Substitutions in an antibody against a bacterial heme-binding protein

The target was a bacterial heme-binding protein: MNLELALRMCEASVKQAGREGALISVAVVDAGGHLVAFQRMDGSEIAGPALAPGKAYTAVAHRMSTADLAPLVAPGGELYGLAGDRYVCFGGGIPLRDSGEGRRVVGAVGVSGGTVAQDVACAEAAASLWDGG

The starting antibody Fv, numbered sequentially along each chain, was: VH: QVQLVQSGAEVKKPGSSVKVSCKASGYTIAAFIMSWVRQAPGQGLEYLGYIWQQAGLINYNDKFKGRVTITADKSTSTAYMELSSLRSEDTAVYYCARPWTPENQSGLAVWGQGTMVTVSS VL: DVVMTQSPLSLPVTLGQPASISCRSSQSVLHSNGINYLYWFQQRPGQSPRRLIYKGSNRDSGVPDRFSGSGSGTDFTLKISRVEAEDVGVYYCMQDVDLSYTFGQGTKLEIK

Predicted starting complex, target first:
């Protein structure tokens, strides 16, 4: 993960927000969960600067998308109670994996500001630039 | 009624610059992808670039990178395209265009009337 | 870069007969959301372009129903079921999959 690619991922996410009719915040983090790039569209909700990095952090920390994590942390799910102050466990966070044998998580993207479906679509647009090598 | 109204025709010498304006009514231009397209006499349509202020994005066609500058002024609801180092090949009608609504930023649904720029010695 | 190729480039048609214009893209314009980001424009002599079809097959408001768009992925067709005198002009396809616009070369439709 480097700054040039992270900025391209943010741009791809924002372009997709235009197609969705959403105003988003998008964050890209490295393998350690540290912020590499962040963009906030004008007029997007004030929660975005917390939620978008939070979704990215959650995705890298748990090595799975926050959309996939969501049912697991709901009542009756295997990970009920995992969601707390630290994790944002609803769709819009996507881990980035290398193409090697271990499929190591090397970063993540997180998007917030639209509906969950819109946030996922914008995060997928960013993640699509990560080919997995 | 949504309209894009462009500045008038210009005659320019090679090596100079031109700045074409595009005034929007009805909507704040910051919310739209405001695009520029040109058409040389007898030729097809050629994309130059766009500005989308709400997203902080500007895009230029690589063919024109370094010579084209696209800006917008939210307070006057006006977008601008400036082309520098003009050549005779830059003689064309220049159009601004935008999507129909900011909720669906795809396609070029609304077009200005065009601005003829003639580059001759 | 996505290259858009139209055929034919010149299309003489008899009034009242159908017309068909092909557009092929060098890369798929079908987005993962299931939408083809492909558009058709008409430019009558001396006028600005007018959008006819958006997102592959959707007709814009006020466009006559004799115009239809079809296709998916890389191959698209604009059809005019019965050509009228007012249909004379140049037709362009365009894609904006990544908001990086490219146009076809244009097809000149004329009445023979």
């Amino acid at each position: 993960m480097n700054l040039e690619l992270a900025l391209r991922m943010c741009e791809a996410s924002v372009k997709q927000a235009g197609r969705e009719g959403a105003l988003i915040s998008v964050a890209v983090v490295d393998a350690g969960g540290h912020l590499v790039a962040f963009q906030r569209m004008d007029g997007s909700e004030i929660a975005g600067p917390a939620l978008a990095p939070g979704k990215a952090y959650t995705a890298v920390a748990h090595r799975m998308s926050t959309a996939d994590l969501a049912p697991l942390v709901a009542p009756g799910g295997e990970l009920y109670g995992l969601a707390g102050d630290r994790y944002v466990c609803f769709g819009g966070g996507i881990p980035l994996r290398d193409s090697g044998e271990g499929r190591r998580v090397v970063g993540a993207v997180g998007v917030s500001g639209g509906t969950v479906a819109q946030d996922v679509a914008c995060a997928e647009a960013a993640a699509s630039l990560w080919d997995g090598g | 009624q949504v309209q894009l109204v462009q500045s008038g025709a210009e005659v320019k010498k090679p090596g100079s610059s031109v700045k074409v304006s595009c005034k929007a009514s009805g909507y704040t231009i910051a919310a739209f992808i405001m695009s520029w397209v040109r058409q040389a006499p007898g030729q097809g349509l050629e994309y130059l670039g766009y500005i989308w202020q709400q997203a902080g994005l500007i895009n230029y066609n690589d063919k024109f990178k370094g010579r084209v500058t696209i800006t917008a002024d939210k307070s006057t609801s006006t977008a601008y395209m400036e082309l520098s180092s003009l050549r005779s090949e830059d003689t064309a009608v220049y159009y601004c265009a935008r999507p129909w609504t900011p909720e669906n930023q795809s396609g070029l649904a609304v077009w200005g009337q065009g601005t003829m720029v003639t580059v001759s010695s | 870069d996505v290259v858009m190729t139209q055929s034919p480039l010149s299309l003489p048609v008899t009034l009242g007969q159908p017309a068909s214009i092909s557009c092929r893209s060098s890369q798929s314009v079908l987005h993962s959301n299931g939408i083809n980001y492909l558009y058709w424009f008409q430019q009558r002599p001396g006028q600005s372009p007018r959008r006819l079809i958006y997102k592959g097959s959707n007709r814009d408001s006020g466009v006559p129903d004799r115009f239809s768009g079809s296709g998916s992925g890389t191959d698209f067709t604009l059809k005019i079921s019965r050509v009228e005198a007012e249909d004379v002009g140049v037709y362009y396809c365009m894609q904006d999959v990544d908001l990086s616009y490219t146009f076809g070369q244009g097809t000149k439709l004329e009445i023979k």

All structures and binding changes described here were predicted by a computational model, not measured.

Round 1 combined light-chain V97->F and D98->G, and predicted binding was essentially unchanged. Light-chain position 97 kept its backbone hydrogen bond to target R19. Light-chain D98 had only grazed target K15 and R19, whereas the glycine backbone hydrogen-bonded to both. Contacts lost elsewhere, including those between heavy-chain Q54 and target D42, may have offset this. The starting design remained the parent.

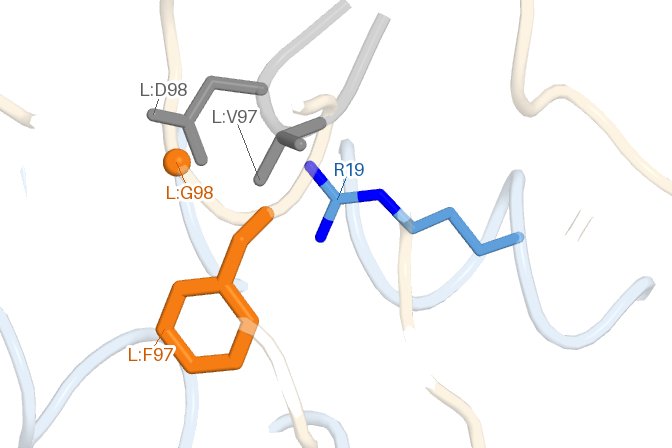
Light-chain V97->F and D98->G beside target R19, with old side chains gray, new ones orange and target residues blue. In every panel, a dashed line is a polar contact in that particular model; the text counts only contacts that most of the models share.

Round 2 paired heavy-chain Y50->W with light-chain Y37->M and gave a predicted loss. Heavy-chain Y50 had lain at the edge of target K15, and light-chain Y37 had rested against target R19. The variant sat differently, with the tryptophan on target P75 and the methionine on target Y80. Either substitution could have caused the move, and neither was kept.

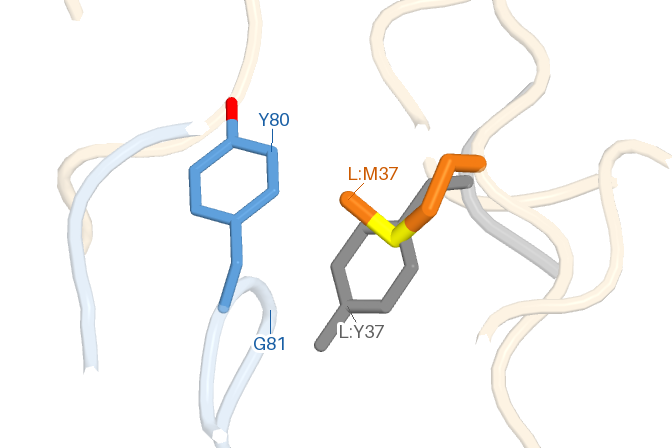
Light-chain Y37->M with target Y80 and G81.

In round 3, heavy-chain Y50->D alone produced a predicted loss. The aspartate formed a salt bridge with target K15, but heavy-chain W52 left target M41 and heavy-chain Q54 left target D42. A complementary charge apparently did not make up for removing the aromatic ring, and the tyrosine stayed.

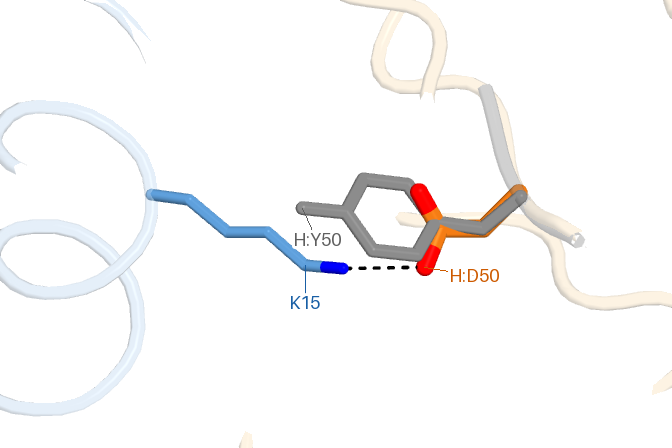
Heavy-chain Y50->D with target K15.

Round 4 introduced heavy-chain L57->W and light-chain Y37->E, with a large predicted loss. The leucine had packed against target E11 and V14, and the tyrosine against target R19. The variant could not be placed reliably on the target, so its contacts were unknown. Crowding by the tryptophan and loss of the tyrosine ring were both plausible causes.

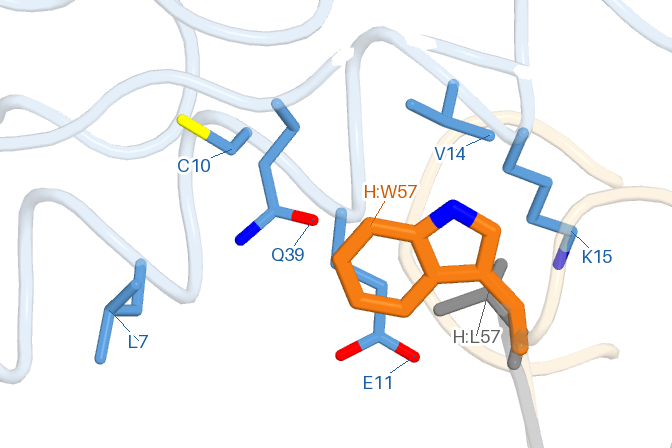
Heavy-chain L57->W among target residues including E11, V14 and K15.

Light-chain D96->Q and L99->W, in round 5, also brought a large predicted loss. In the parent, light-chain D96 had brushed target R19, while light-chain L99 lay against target K15 and R19. Again no dependable binding arrangement emerged, and the effect of removing a charge could not be separated from that of adding bulk.

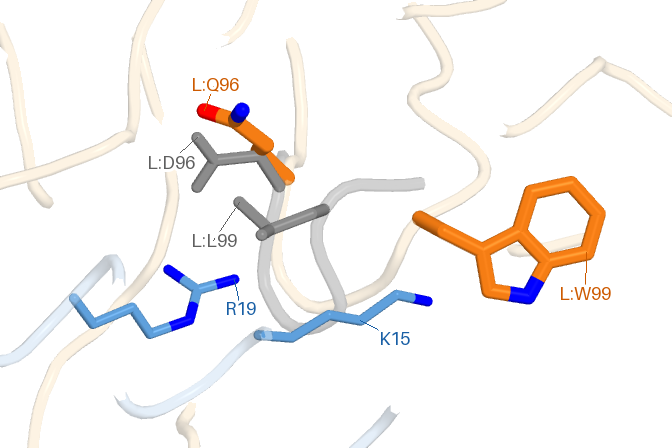
Light-chain D96->Q and L99->W with target K15 and R19.

Round 6 combined light-chain V97->Y and D98->G for a predicted gain. As in round 1, light-chain position 97 kept its backbone bond to target R19, and the glycine backbone bonded to target K15 and R19. Heavy-chain Y50 and S106 packed against those two residues respectively, while heavy-chain Q54 let go of target D42. Glycine permits backbone shapes that other residues disfavor, which may have let the loop settle closer.

That could not be the whole explanation, since the round 1 variant had the same glycine. The two differed only by the tyrosine hydroxyl, which therefore appeared to matter, although no direct contact showed why. This double variant became the parent.

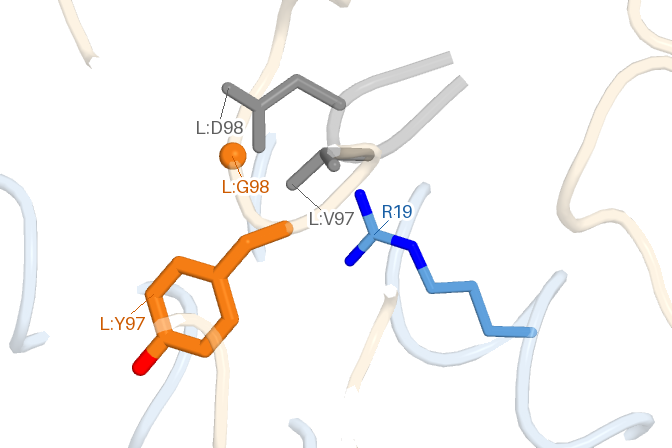
Light-chain V97->Y and D98->G with target R19.

In round 7, heavy-chain L57->F made no appreciable difference to predicted binding. Both side chains packed against target E11 and V14, and the phenylalanine exchanged a contact with target K15 for one with target Q39. The site seemed to accept a ring without rewarding it, and leucine was retained.

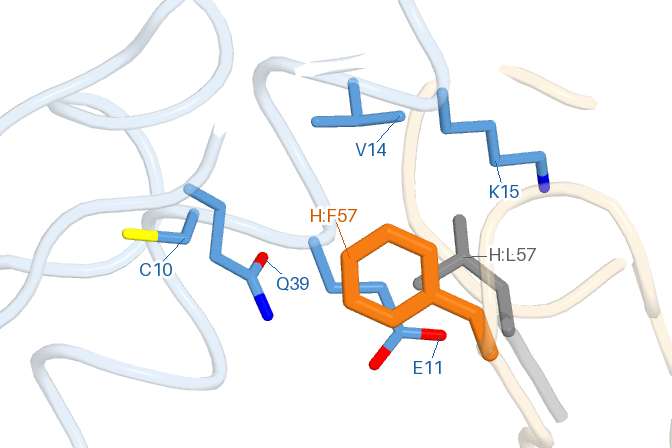
Heavy-chain L57->F with target C10, E11, V14, K15 and Q39.

Round 8 tested light-chain K55->Y, and the predicted loss was large. The lysine had made only glancing contact with target R19, yet the tyrosine variant had no reliable placement on the target. So faint a contact did not explain the result.

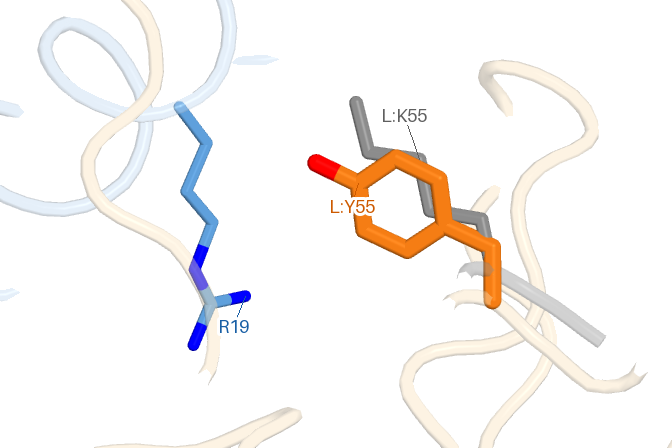
Light-chain K55->Y with target R19.

Heavy-chain Y50->V, in round 9, led to a large predicted loss. The parent's tyrosine packed against target K15, and with valine the complex could not be modelled with confidence. An aromatic ring can lie along the hydrocarbon stem of a lysine, and valine, like the aspartate of round 3, was probably too small to supply that surface.

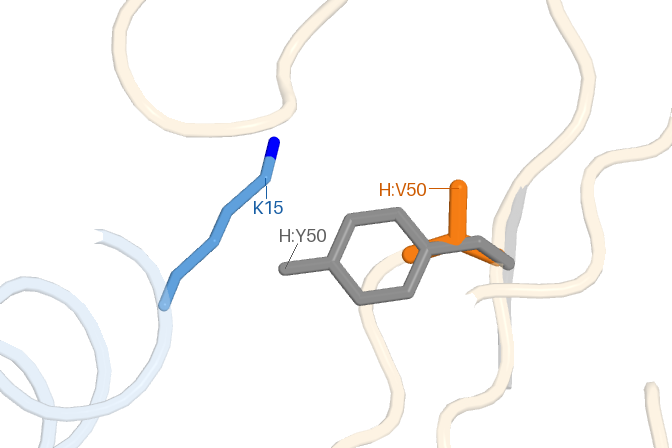
Heavy-chain Y50->V with target K15.

Round 10 made the substitution light-chain D96->N, at a large predicted loss. In the current parent, this aspartate formed salt bridges with target K15 and R19, as well as a backbone hydrogen bond to R19. With asparagine, the antibody shifted and the residue hydrogen-bonded to target Y80 instead. Because the two side chains are nearly the same size, the result suggested that the negative charge anchored the antibody at this basic patch.

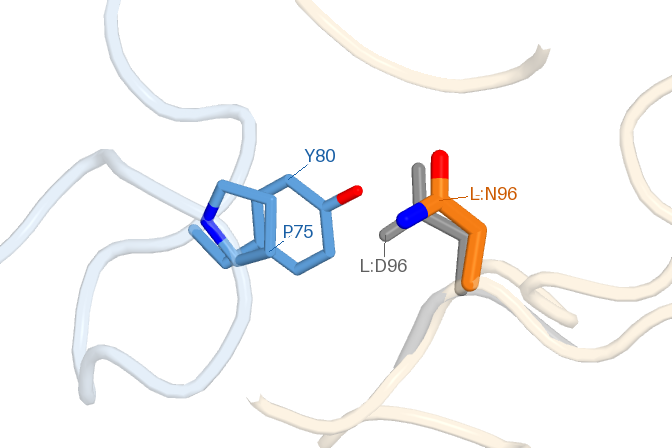
Light-chain D96->N with target P75 and Y80.

In round 11, heavy-chain Q105->Y caused a large predicted loss. The glutamine had fitted against target G18, with a hydrogen bond joining their backbones. Tyrosine spread over target R19, E20 and G21 but lacked that bond. Heavy-chain L57 also lost contact with target V14, and light-chain L99 lost its backbone bond to target K15. A target glycine allows a loop to approach closely, and the bulky ring probably spoiled that fit.

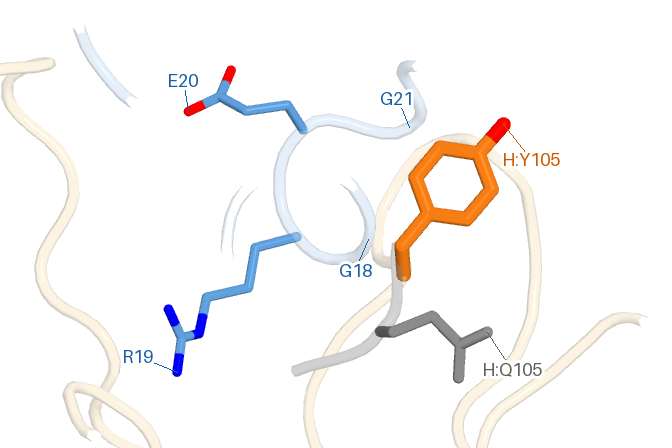
Heavy-chain Q105->Y with target G18, R19, E20 and G21.

Round 12 tried light-chain D96->E, which likewise ended in a large predicted loss. Glutamate preserved the backbone hydrogen bond to target R19 but formed neither salt bridge. Together with round 10, this implied that charge and reach both mattered, since one extra methylene apparently carried the carboxylate out of position for target K15 and R19.

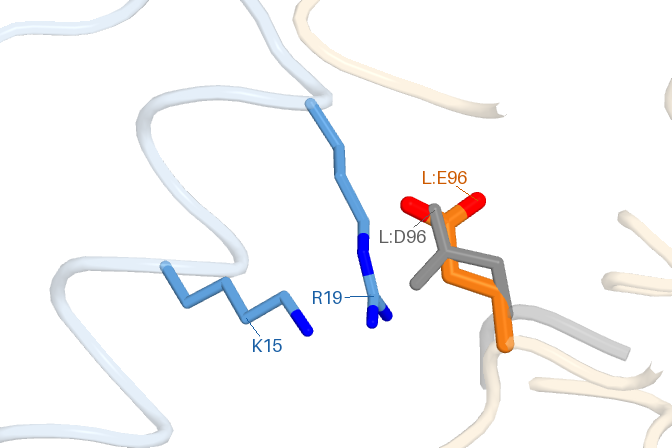
Light-chain D96->E with target K15 and R19.

Heavy-chain N104->D, in round 13, yielded a predicted gain. Asparagine and aspartate alike only skirted target G18 and R19, so the direct contacts offered no explanation. One possibility was longer-range attraction between the new negative charge and the target arginine, obtained with almost no change in shape. The substitution was carried into the parent.

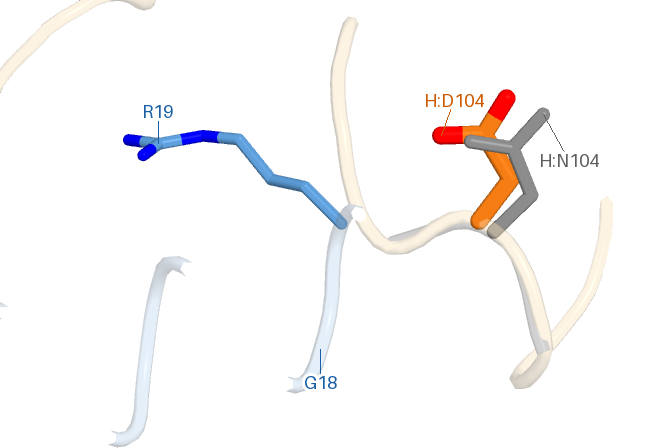
Heavy-chain N104->D with target G18 and R19.

In round 14, light-chain Q27->I left predicted binding about level. Neither residue made a persistent contact with the target, which probably explained why exchanging a polar side chain for a hydrophobic one mattered so little. The parent kept its glutamine.

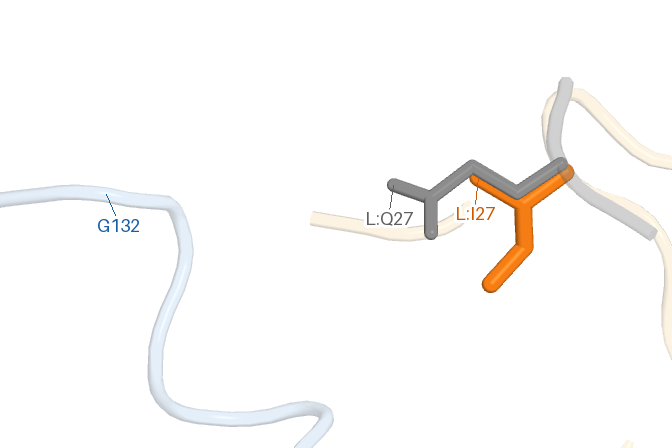
Light-chain Q27->I with target G132.

Round 15, heavy-chain L57->T, gave neither a clear predicted gain nor a loss. Threonine packed against target E11 as leucine had, although a backbone hydrogen bond between heavy-chain E103 and target G21 disappeared. As in round 7, the position seemed tolerant, and the parent was unchanged.

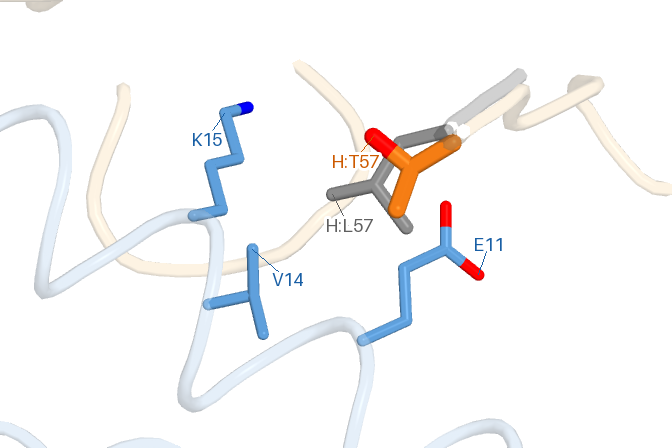
Heavy-chain L57->T with target E11, V14 and K15.

Round 16 introduced light-chain H31->N and produced a predicted gain. Asparagine gave up the histidine's packing against target Q16 but still touched target A121 and hydrogen-bonded to its backbone. New contacts formed nearby: the backbone of light-chain S32 bonded to target E124, light-chain N33 met target A121, and light-chain Y97 met target A125. The smaller side chain may have let the light-chain loops lie closer to this target helix. The substitution was kept.

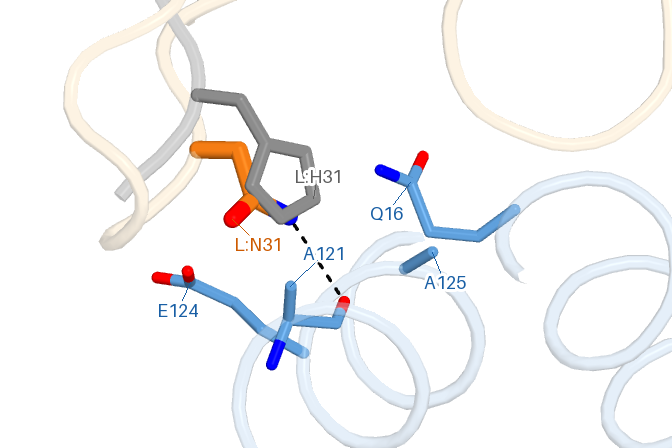
Light-chain H31->N with target Q16, A121, E124 and A125.

The best design thus carried heavy-chain N104->D and light-chain H31->N, V97->Y and D98->G. It showed a large predicted gain over the starting antibody and a confidently modelled interface. Its sequence was: VH: QVQLVQSGAEVKKPGSSVKVSCKASGYTIAAFIMSWVRQAPGQGLEYLGYIWQQAGLINYNDKFKGRVTITADKSTSTAYMELSSLRSEDTAVYYCARPWTPEDQSGLAVWGQGTMVTVSS VL: DVVMTQSPLSLPVTLGQPASISCRSSQSVLNSNGINYLYWFQQRPGQSPRRLIYKGSNRDSGVPDRFSGSGSGTDFTLKISRVEAEDVGVYYCMQDYGLSYTFGQGTKLEIK

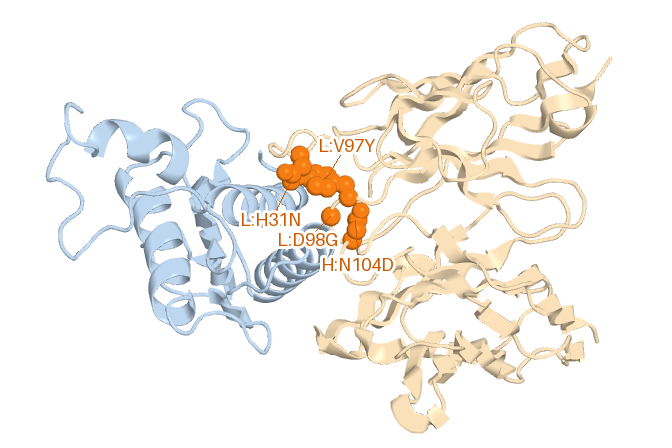
The whole final complex, with the target pale blue, the antibody pale orange and side chains that differ from the start as orange spheres.

Overall, the predictions favored a binder centered on the target helix bearing K15, G18 and R19. The sharpest preference was for aspartate at light-chain 96, whose short acidic side chain paired with both basic residues. Aromatic packing surrounded it, with heavy-chain Y50 on target K15, heavy-chain W52 on target V14 and G18, and light-chain Y37 on target Q16 and R19. Heavy-chain Q105 and light-chain L99 supplied backbone hydrogen bonds to the same helix.

The predictions also favored tyrosine and glycine together at light-chain 97 and 98, aspartate at heavy-chain 104, and the small polar asparagine at light-chain 31, facing target A121. Heavy-chain 57 accepted leucine, phenylalanine or threonine. The changes to avoid were altering the charge or length of light-chain D96, shrinking heavy-chain Y50, even for a salt bridge, and placing tyrosine at heavy-chain 105 or light-chain 55. New interface tryptophans and replacements of light-chain Y37 were also disfavored, though these were tested only in paired substitutions.